Nanobody substitutions against a TrbG/VirB9 family protein

The target is a TrbG/VirB9 family P-type conjugative transfer protein from Xylella fastidiosa.

Target sequence: DYVVSGSARWKPVRVYNDGRKTIIEMPSKMQQSEAPALLVVHKDASLFKDDETQMVNYRVQDARYIVDTIFDKAILVSGVGSSQQKVTITRGN

Starting nanobody, numbered sequentially along the chain: QVQLVETGGGSVQAGDSLTLSCAASERNVIIIKLGWYRQVPGKEREPVAALEVLLEKENYADSVEGRFTISRDNAKNTMYLRMSSLKPEDTAVYYCAADVPVGRQKREEYWGQGTQVTVSS

The two are predicted to dock like this:
Amino acid sequence: DYVVSGSARWKPVRVYNDGRKTIIEMPSKMQQSEAPALLVVHKDASLFKDDETQMVNYRVQDARYIVDTIFDKAILVSGVGSSQQKVTITRGN
Amino acid sequence: QVQLVETGGGSVQAGDSLTLSCAASERNVIIIKLGWYRQVPGKEREPVAALEVLLEKENYADSVEGRFTISRDNAKNTMYLRMSSLKPEDTAVYYCAADVPVGRQKREEYWGQGTQVTVSS
């Protein structure tokens, strides 16, 4: 159901949902210092009629991101400058 | 904290071009959105252009689409607004802004001090 693109070493190993929440399973050896921030992509028609990244409620337990919503597209980002890494999660049909 | 400094404002004639720069002081932050806004005295600040950095996607206000281009030089940590075919109604103070994540679930918005652009007939 999900396509995960990107080359970061902490790239999710599995993404699924239960109809209400999305579970993003990260590699079991991901270190806390590597833990990426999650942004969900929403269309925000209030300003520019285009996609916008937004913070959402989620928690991290045992290398699992438990996200309180179902999303069509999300971005995980970690690091700064030239060391910044990005992984994109897209829900397929 | 992130400090943003705009440069490149000035006085030009209608039809001219001008490029604004916005330099960020801090290189050790994730930037998720960059934007240019403008304000005419007595009116509310209005959005001009934005770059959704993580989506690599540009957005423009209808009034400037086709004439203005937002871009970023990652190596210099600098954003630009190239303004062409300038009109007197583009006269305003232009501000740059950057959105930075704070923790896992919040973002903060930082603003520059503004630079004046004046376009004469």
């Amino acid at each position: 159901d999900y396509v995960v693109s990107g080359s970061a070493r902490w790239k999710p190993v599995r993404v699924y949902n239960d109809g209400r929440k999305t579970i993003i399973e990260m590699p079991s050896k991901m270190q806390q210092s590597e833990a990426p921030a999650l942004l969900v992509v929403h269309k925000d028609a209030s300003l520019f009629k285009d996609d916008e990244t937004q913070m959402v409620n989620y928690r991290v337990q045992d290398a699992r991101y438990i996200v309180d919503t179902i999303f069509d597209k999300a971005i995980l980002v970690s690091g700064v400058g030239s060391s910044q890494q990005k992984v994109t999660i897209t829900r397929g049909n | 904290q992130v400090q943003l400094v705009e440069t490149g404002g000035g006085s030009v004639q209608a039809g001219d071009s001008l490029t604004l720069s916005c330099a960020a002081s801090e290189r050790n932050v994730i930037i998720i959105k960059l934007g240019w806004y403008r304000q005419v005295p007595g009116k509310e600040r209005e959005p001009v252009a934005a770059l959704e950095v993580l989506l690599e996607k540009e957005n423009y206000a209808d009034s400037v689409e086709g004439r203005f281009t937002i871009s970023r030089d990652n190596a210099k940590n600098t954003m630009y607004l190239r303004m062409s075919s300038l009109k007197p109604e583009d006269t305003a103070v232009y501000y740059c802004a950057a959105d930075v994540p704070v923790g896992r679930q919040k973002r903060e918005e930082y603003w520059g001090q503004g630079t004046q652009v004046t376009v004469s007939s």

Every structure and outcome here is a computed prediction, and none has been tested by experiment.

1. What happens with E52Y's pairing of an aromatic ring for an acid, joined by a second large side chain, in E52→Y/P101→W? The binder's E52 hydrogen-bonds to target T53 despite lying near the like-charged target E52, and the binder's P101 rests on target M55. Against the starting design, the pair is computed to be unfavorable. W101 reaches further, to target A37 and L39, but Y52 loses the bonds to T53, which may matter more than relieving the charge repulsion.

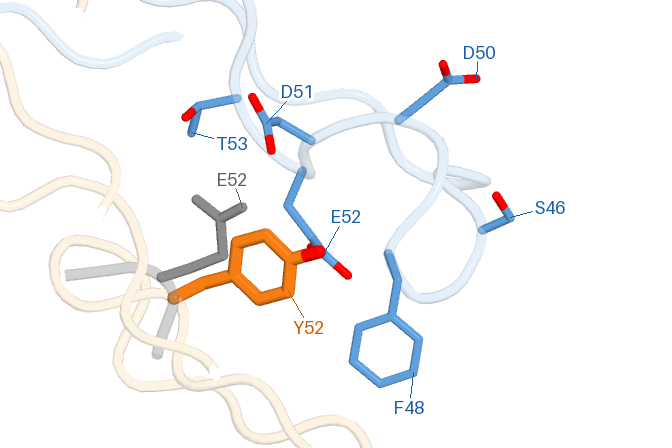
E52→Y beside target E52 and T53, with the old side chain gray, the new one orange and target residues blue. In every panel, a dashed line is a polar contact in that particular model; only those that persist from model to model count as bonds in the text.

2. How does the binder take K33→S/L54→N? Its K33 forms a salt bridge with target E52, while its L54 lies against target I75 and V77 and bonds through its backbone to target K86. The result is computed to be strongly unfavorable, with no reliable binding pose. Small polar residues replace both a charge partner and a hydrophobic anchor, and either loss could be responsible.

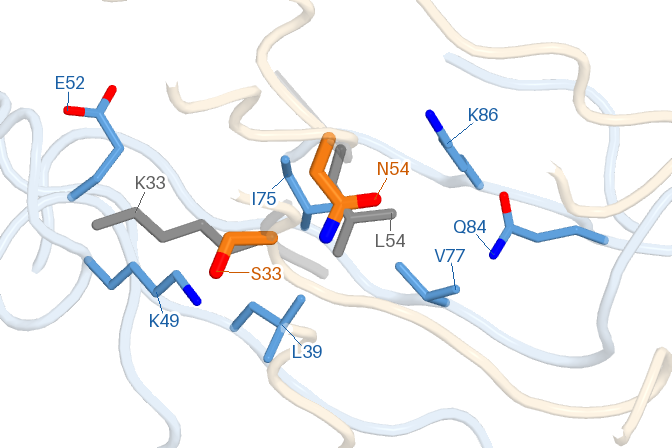
K33→S and L54→N near target E52, I75, V77 and K86.

3. What about N28→L/V29→I, at two binder positions in CDR1 that only graze target V80? This is computed to be strongly unfavorable, and the prediction cannot place the binder with confidence. Such faint contacts do not explain the result, though the residues may help shape the loop.

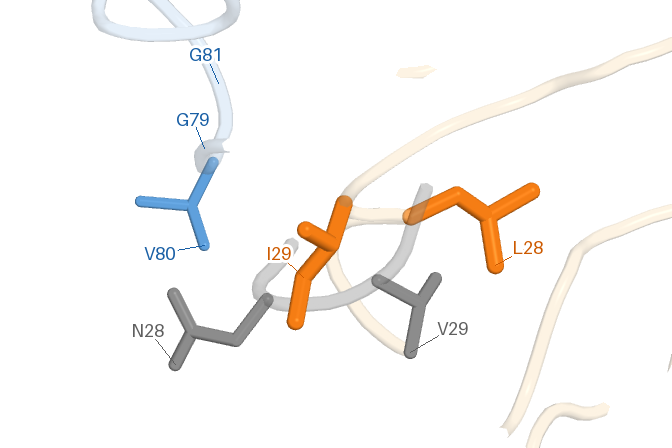
N28→L and V29→I near target G79, V80 and G81.

4. Does exchanging hydrophobic side chains matter, as in I30→L/L54→F/L55→I? The binder's I30 touches target V77, L54 covers target I75 and V77, and L55 sits among target V41, D51, E52, T53 and I75. The set is computed to be neutral, so the starting design remains the best design so far. L30 keeps V77, F54 extends to target Q84 and K86, and I55 gives up I75. The patch seems to tolerate this reshuffling, although gains and losses may cancel.

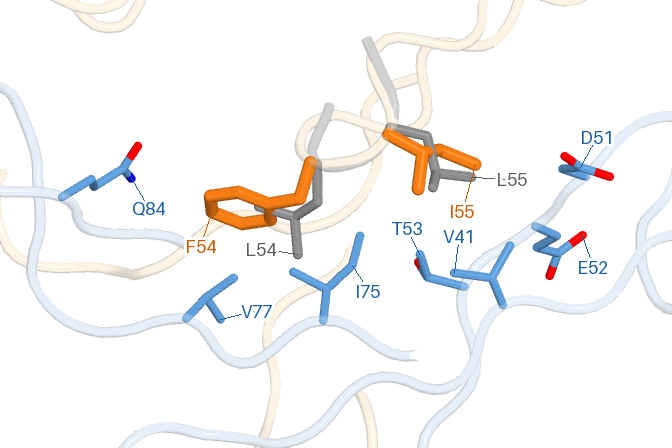
L54→F and L55→I among target V41, T53, I75, V77 and Q84.

5. What follows from I30→T/K33→R/Q105→I? On the target, I30 touches V77, K33 pairs with E52, and Q105 lies against N57 and bonds to the backbone of Y58. Together they are computed to be unfavorable. T30 adds a hydrogen bond to the backbone of target G79, but R33 makes no salt bridge, I105 hardly reaches the target, and the binder's E52 loses a bond to target T53. The weakened polar contacts around target E52 and T53 are a plausible cause.

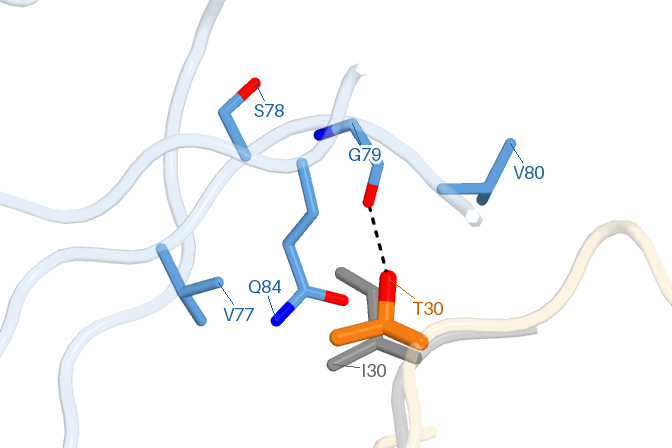
I30→T beside target V77, S78 and G79.

6. How does CDR2 respond to A50→T/L55→A? The binder's A50 meets target F48, and its L55 fills the space between target V41, I75 and the stretch from D51 to T53. The computed effect is strongly unfavorable, leaving no trustworthy pose. Alanine probably leaves that space empty, though threonine might also crowd F48.

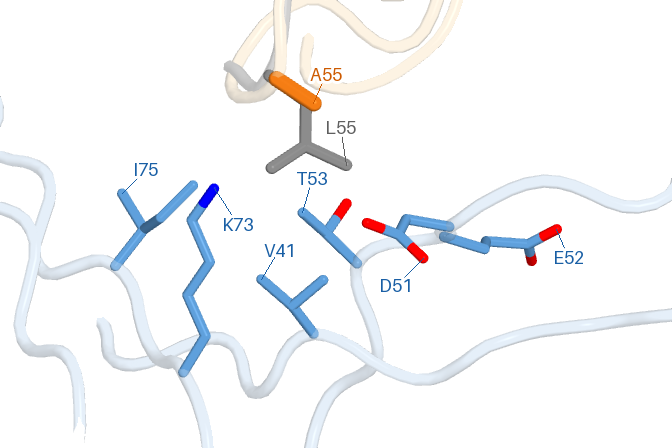
L55→A, laid onto the earlier design's pose, among target V41, D51, E52, T53 and I75.

7. Is R104→L/Q105→V a useful exchange in CDR3? The binder's R104 lies along target Y58 and V60, and Q105 contacts target N57 and the Y58 backbone. It is computed to be unfavorable. L104 retains only Y58, and V105 merely brushes the surface. These shorter side chains appear to lack the reach this part of the target needs.

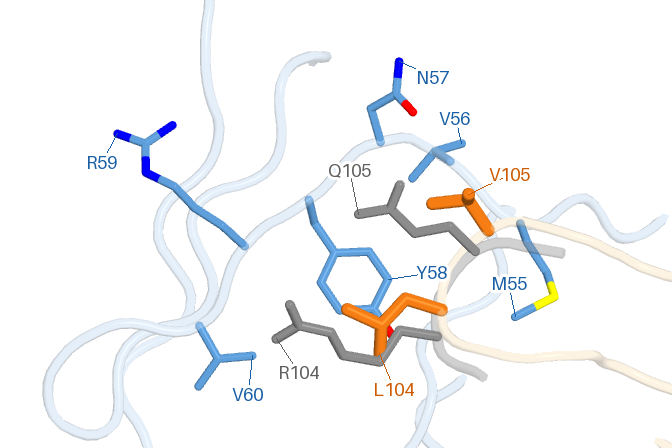
R104→L and Q105→V facing target N57, Y58 and V60.

8. Where does N28→F/I30→V/E52→T lead? The binder's N28 skims target V80, I30 touches target V77, and E52 hydrogen-bonds to target T53. No dependable pose emerges, and the combination is computed to be strongly unfavorable. Positions 28 and 52 also changed in earlier unfavorable trials, so both are suspects, but neither is isolated.

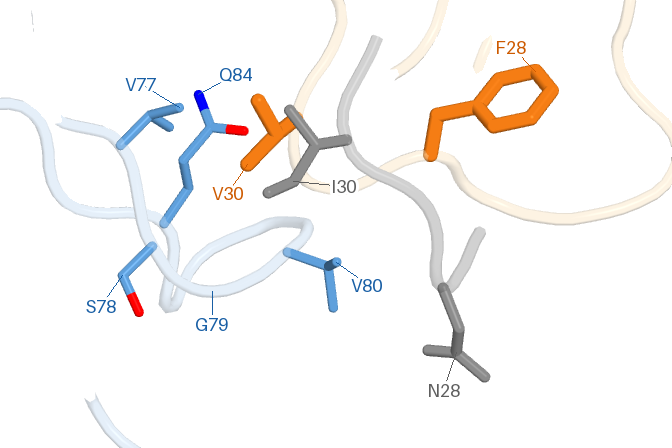
N28→F and I30→V, laid onto the earlier design's pose, near target V77 and V80.

9. What do the conservative substitutions I30→L/E58→D do? The binder's I30 touches target V77, and its E58 has no lasting contact with the target. They are computed to be favorable, and both carry forward into the best design so far. L30 still touches V77 and D58 still has no steady partner, but the neighboring binder K57 gains a salt bridge with target D51, while Q105 loses its bond to the target Y58 backbone. The benefit may be indirect, through a CDR2 better placed against the acidic target loop.

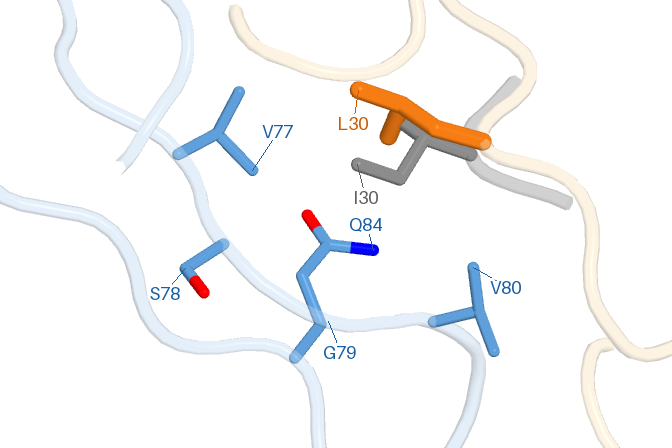
I30→L beside target V77, G79 and V80.

10. How does P101→L/Q105→F fare? The binder's P101 rests on target M55, and Q105 now touches only target N57. This pair is computed to be favorable, and the best design so far takes on both. L101 adds target A37, F105 lies against target Y58, and the binder's R104 moves from Y58 and V60 to target A35, P36 and A37. Phenylalanine probably supplies the reach and flat surface that isoleucine and valine lacked, letting CDR3 cover more nonpolar ground, though L101 may share the credit.

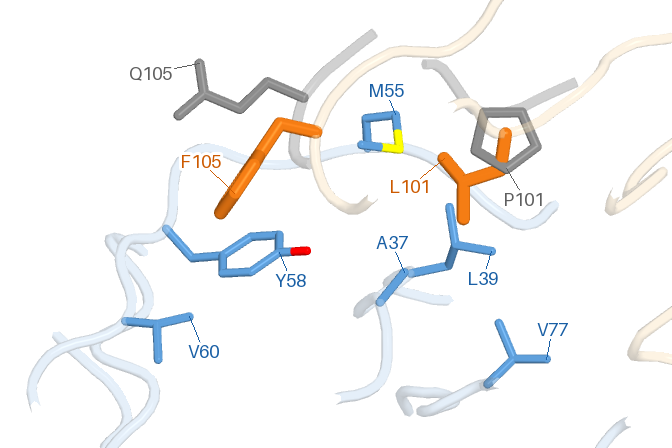
P101→L and Q105→F near target A37, M55 and Y58, with the old binder laid onto the new pose.

11. What comes of I31→Y/K33→R? The binder's I31 has no regular target partner, and K33 pairs with target E52. The change is computed to be neutral and is not kept. Y31 finds no partner either, and R33 preserves the salt bridge. Elsewhere the binder's D62 pairs with target K49 while its I32 leaves target L39, perhaps an even trade.

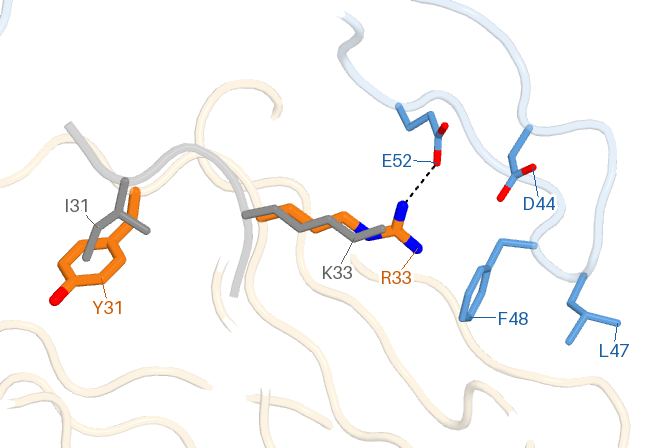
I31→Y and K33→R, with target L47, F48 and E52.

12. What is the effect of L55→F/F105→Y? The binder's L55 sits between target V41, I75 and D51 to T53, and F105 leans on target Y58. The prediction rates this as unfavorable. Y105 keeps Y58, but F55 loses I75, and the salt bridge from binder K57 to target D51 disappears. A ring at 55 may disturb the nearby loop.

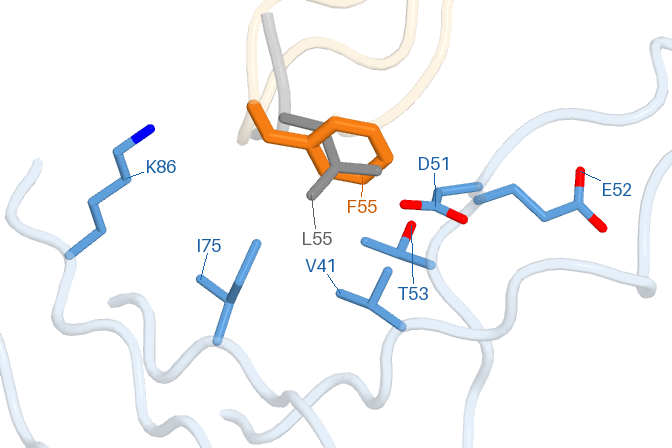
L55→F among target V41, D51, E52, T53 and I75.

13. Does the same phenylalanine behave differently in L30→V/L55→F? The binder's L30 touches target V77, and L55 occupies its site by target V41 and I75. This too is computed to be unfavorable. V30 holds V77, and F55 now keeps I75, yet binder K57 again loses target D51. The repetition points to F55 and the broken salt bridge, although F55 is never tried alone.

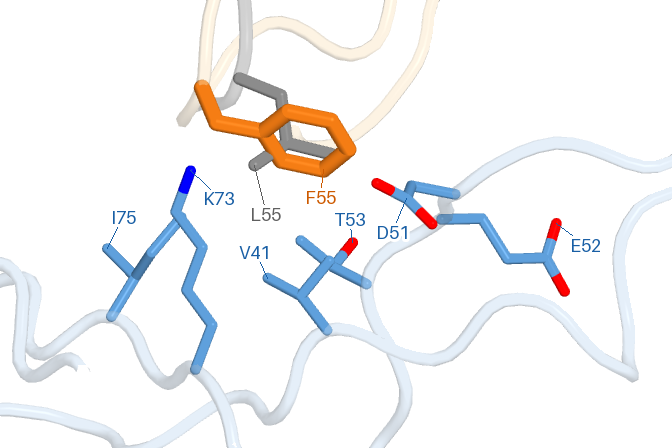
L55→F beside target V41, D51, K73 and I75.

14. What should we expect from L30→P/L101→F? The binder's L30 touches target V77, and L101 contacts target A37 and M55. The outcome is computed to be strongly unfavorable. P30 shifts to target V80, and F101 spreads onto target L39 and V77. Meanwhile the binder's K33 loses its salt bridge to target E52, and the binder's E52 loses its bond to the target T53 backbone. A stiffened CDR1 or a bulky ring may pull these polar contacts apart, at a cost the extra packing cannot repay.

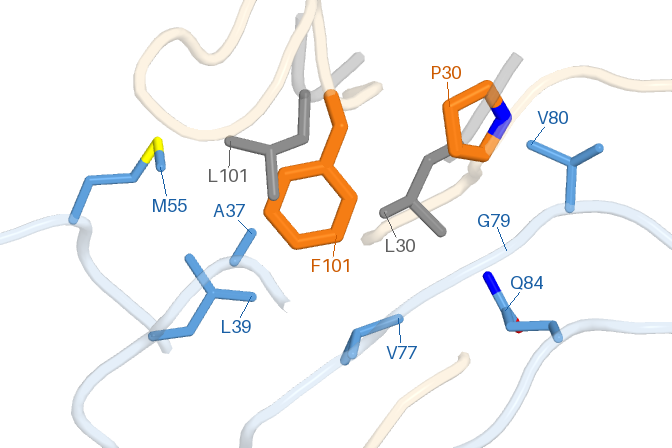
L30→P and L101→F near target A37, L39, M55, V77 and V80.

15. How does L30→I/K33→R/R107→A compare? The binder's L30 touches target V77, K33 pairs with target E52, and R107 bonds to the target T53 backbone and lies against target M55. The trio is computed to be favorable and becomes the best design so far. I30 spans target V77 to G79, A107 scarcely contacts M55, and R33 both pairs with E52 and hydrogen-bonds to T53. The binder's N59, R104 and F105 also gain contacts with target D50, Y65 and V60, respectively. R33 brought no overall gain in trials that kept R107, so removing that arginine may free T53 for it.

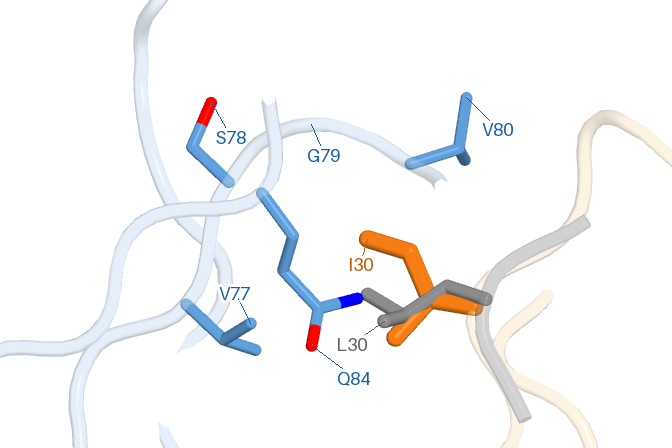
L30→I beside target V77, S78 and G79.

16. What do two tryptophans do in A50→W/E56→W? The binder's A50 meets target F48, and E56 forms a salt bridge with target K86. They are computed to be unfavorable and are set aside. W50 finds nothing beyond F48, and W56 only skims K86. The binder also loses the R33 salt bridge to target E52 and the N59 hydrogen bond to target D50, so the added bulk seems to cost polar contacts for little return.

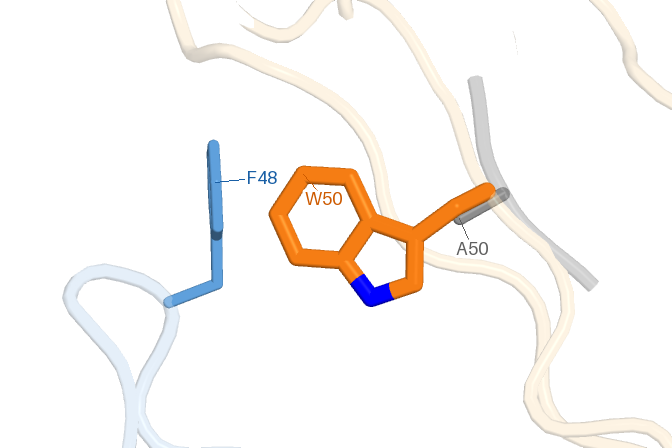
A50→W against target F48.

17. What results from L54→V/L101→R/R104→L? The binder's L54 contacts target I75, V77 and K86, and L101 now touches target L39 and M55. R104 lies along target A35 to A37 and hydrogen-bonds to target Y58 and Y65. The set is computed to be strongly unfavorable. V54 loses V77, R101 touches only A37, and L104 keeps just its backbone bond to Y58, while the binder's I30 also leaves V77. A charge on a nonpolar patch and two shortened side chains could all contribute.

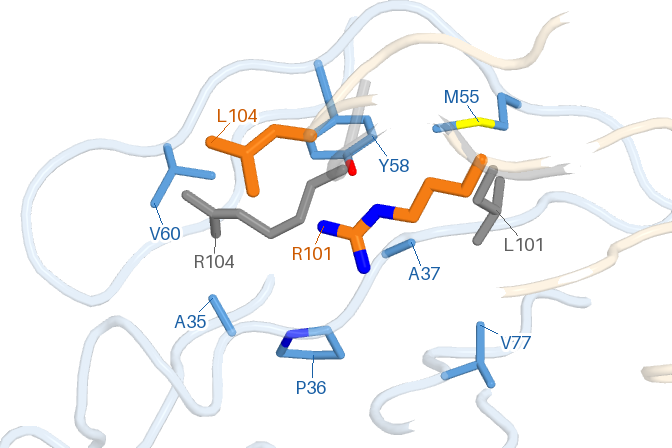
L101→R and R104→L near target A35, P36, A37, M55 and Y58.

The best design overall comes from trial 15. It carries K33→R/E58→D/P101→L/Q105→F/R107→A, with position 30 back at isoleucine. Its interface is confidently predicted and is computed to be far more favorable than the starting one.

Final sequence: QVQLVETGGGSVQAGDSLTLSCAASERNVIIIRLGWYRQVPGKEREPVAALEVLLEKDNYADSVEGRFTISRDNAKNTMYLRMSSLKPEDTAVYYCAADVLVGRFKAEEYWGQGTQVTVSS

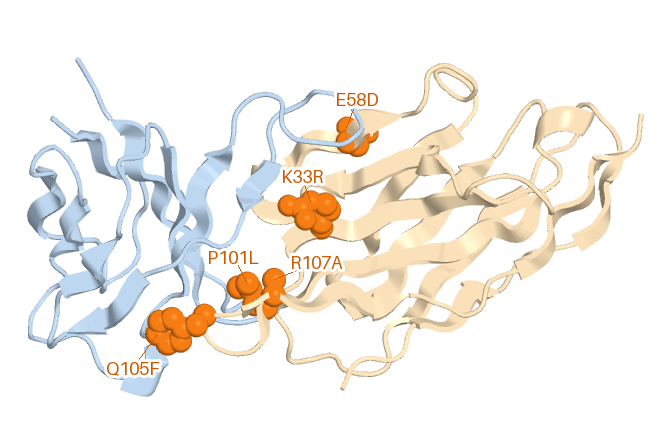
The final complex, with the target pale blue, the binder pale orange and side chains that differ from the start as orange spheres.

So what does this target want? The predictions favor a polar center, with binder R33 and E52 engaging target E52 and T53, and a small residue at binder 107 alongside R33. They also favor complementary charges nearby: binder K57 against target D50 and D51, supported by N59, and binder E56 against target K86.

Around that center, they favor medium-sized hydrophobic side chains at binder 30, 32, 54, 55 and 101, covering target L39, V41, M55, I75 and V77, with binder P47 and A50 against target F48. CDR3 does best with a long arginine at 104, reaching target A35 to A37 and Y65, and phenylalanine at 105 over target Y58 and V60.

Since substitutions always came in groups, the cautions are inferences. The predictions disfavor replacing binder N28, E52 or R104, shrinking or adding charge to the hydrophobic anchors, placing proline at 30, and putting large rings at 50, 55, 56 or 101. Extra packing tends not to pay when it costs the polar contacts with target D51, E52 and T53.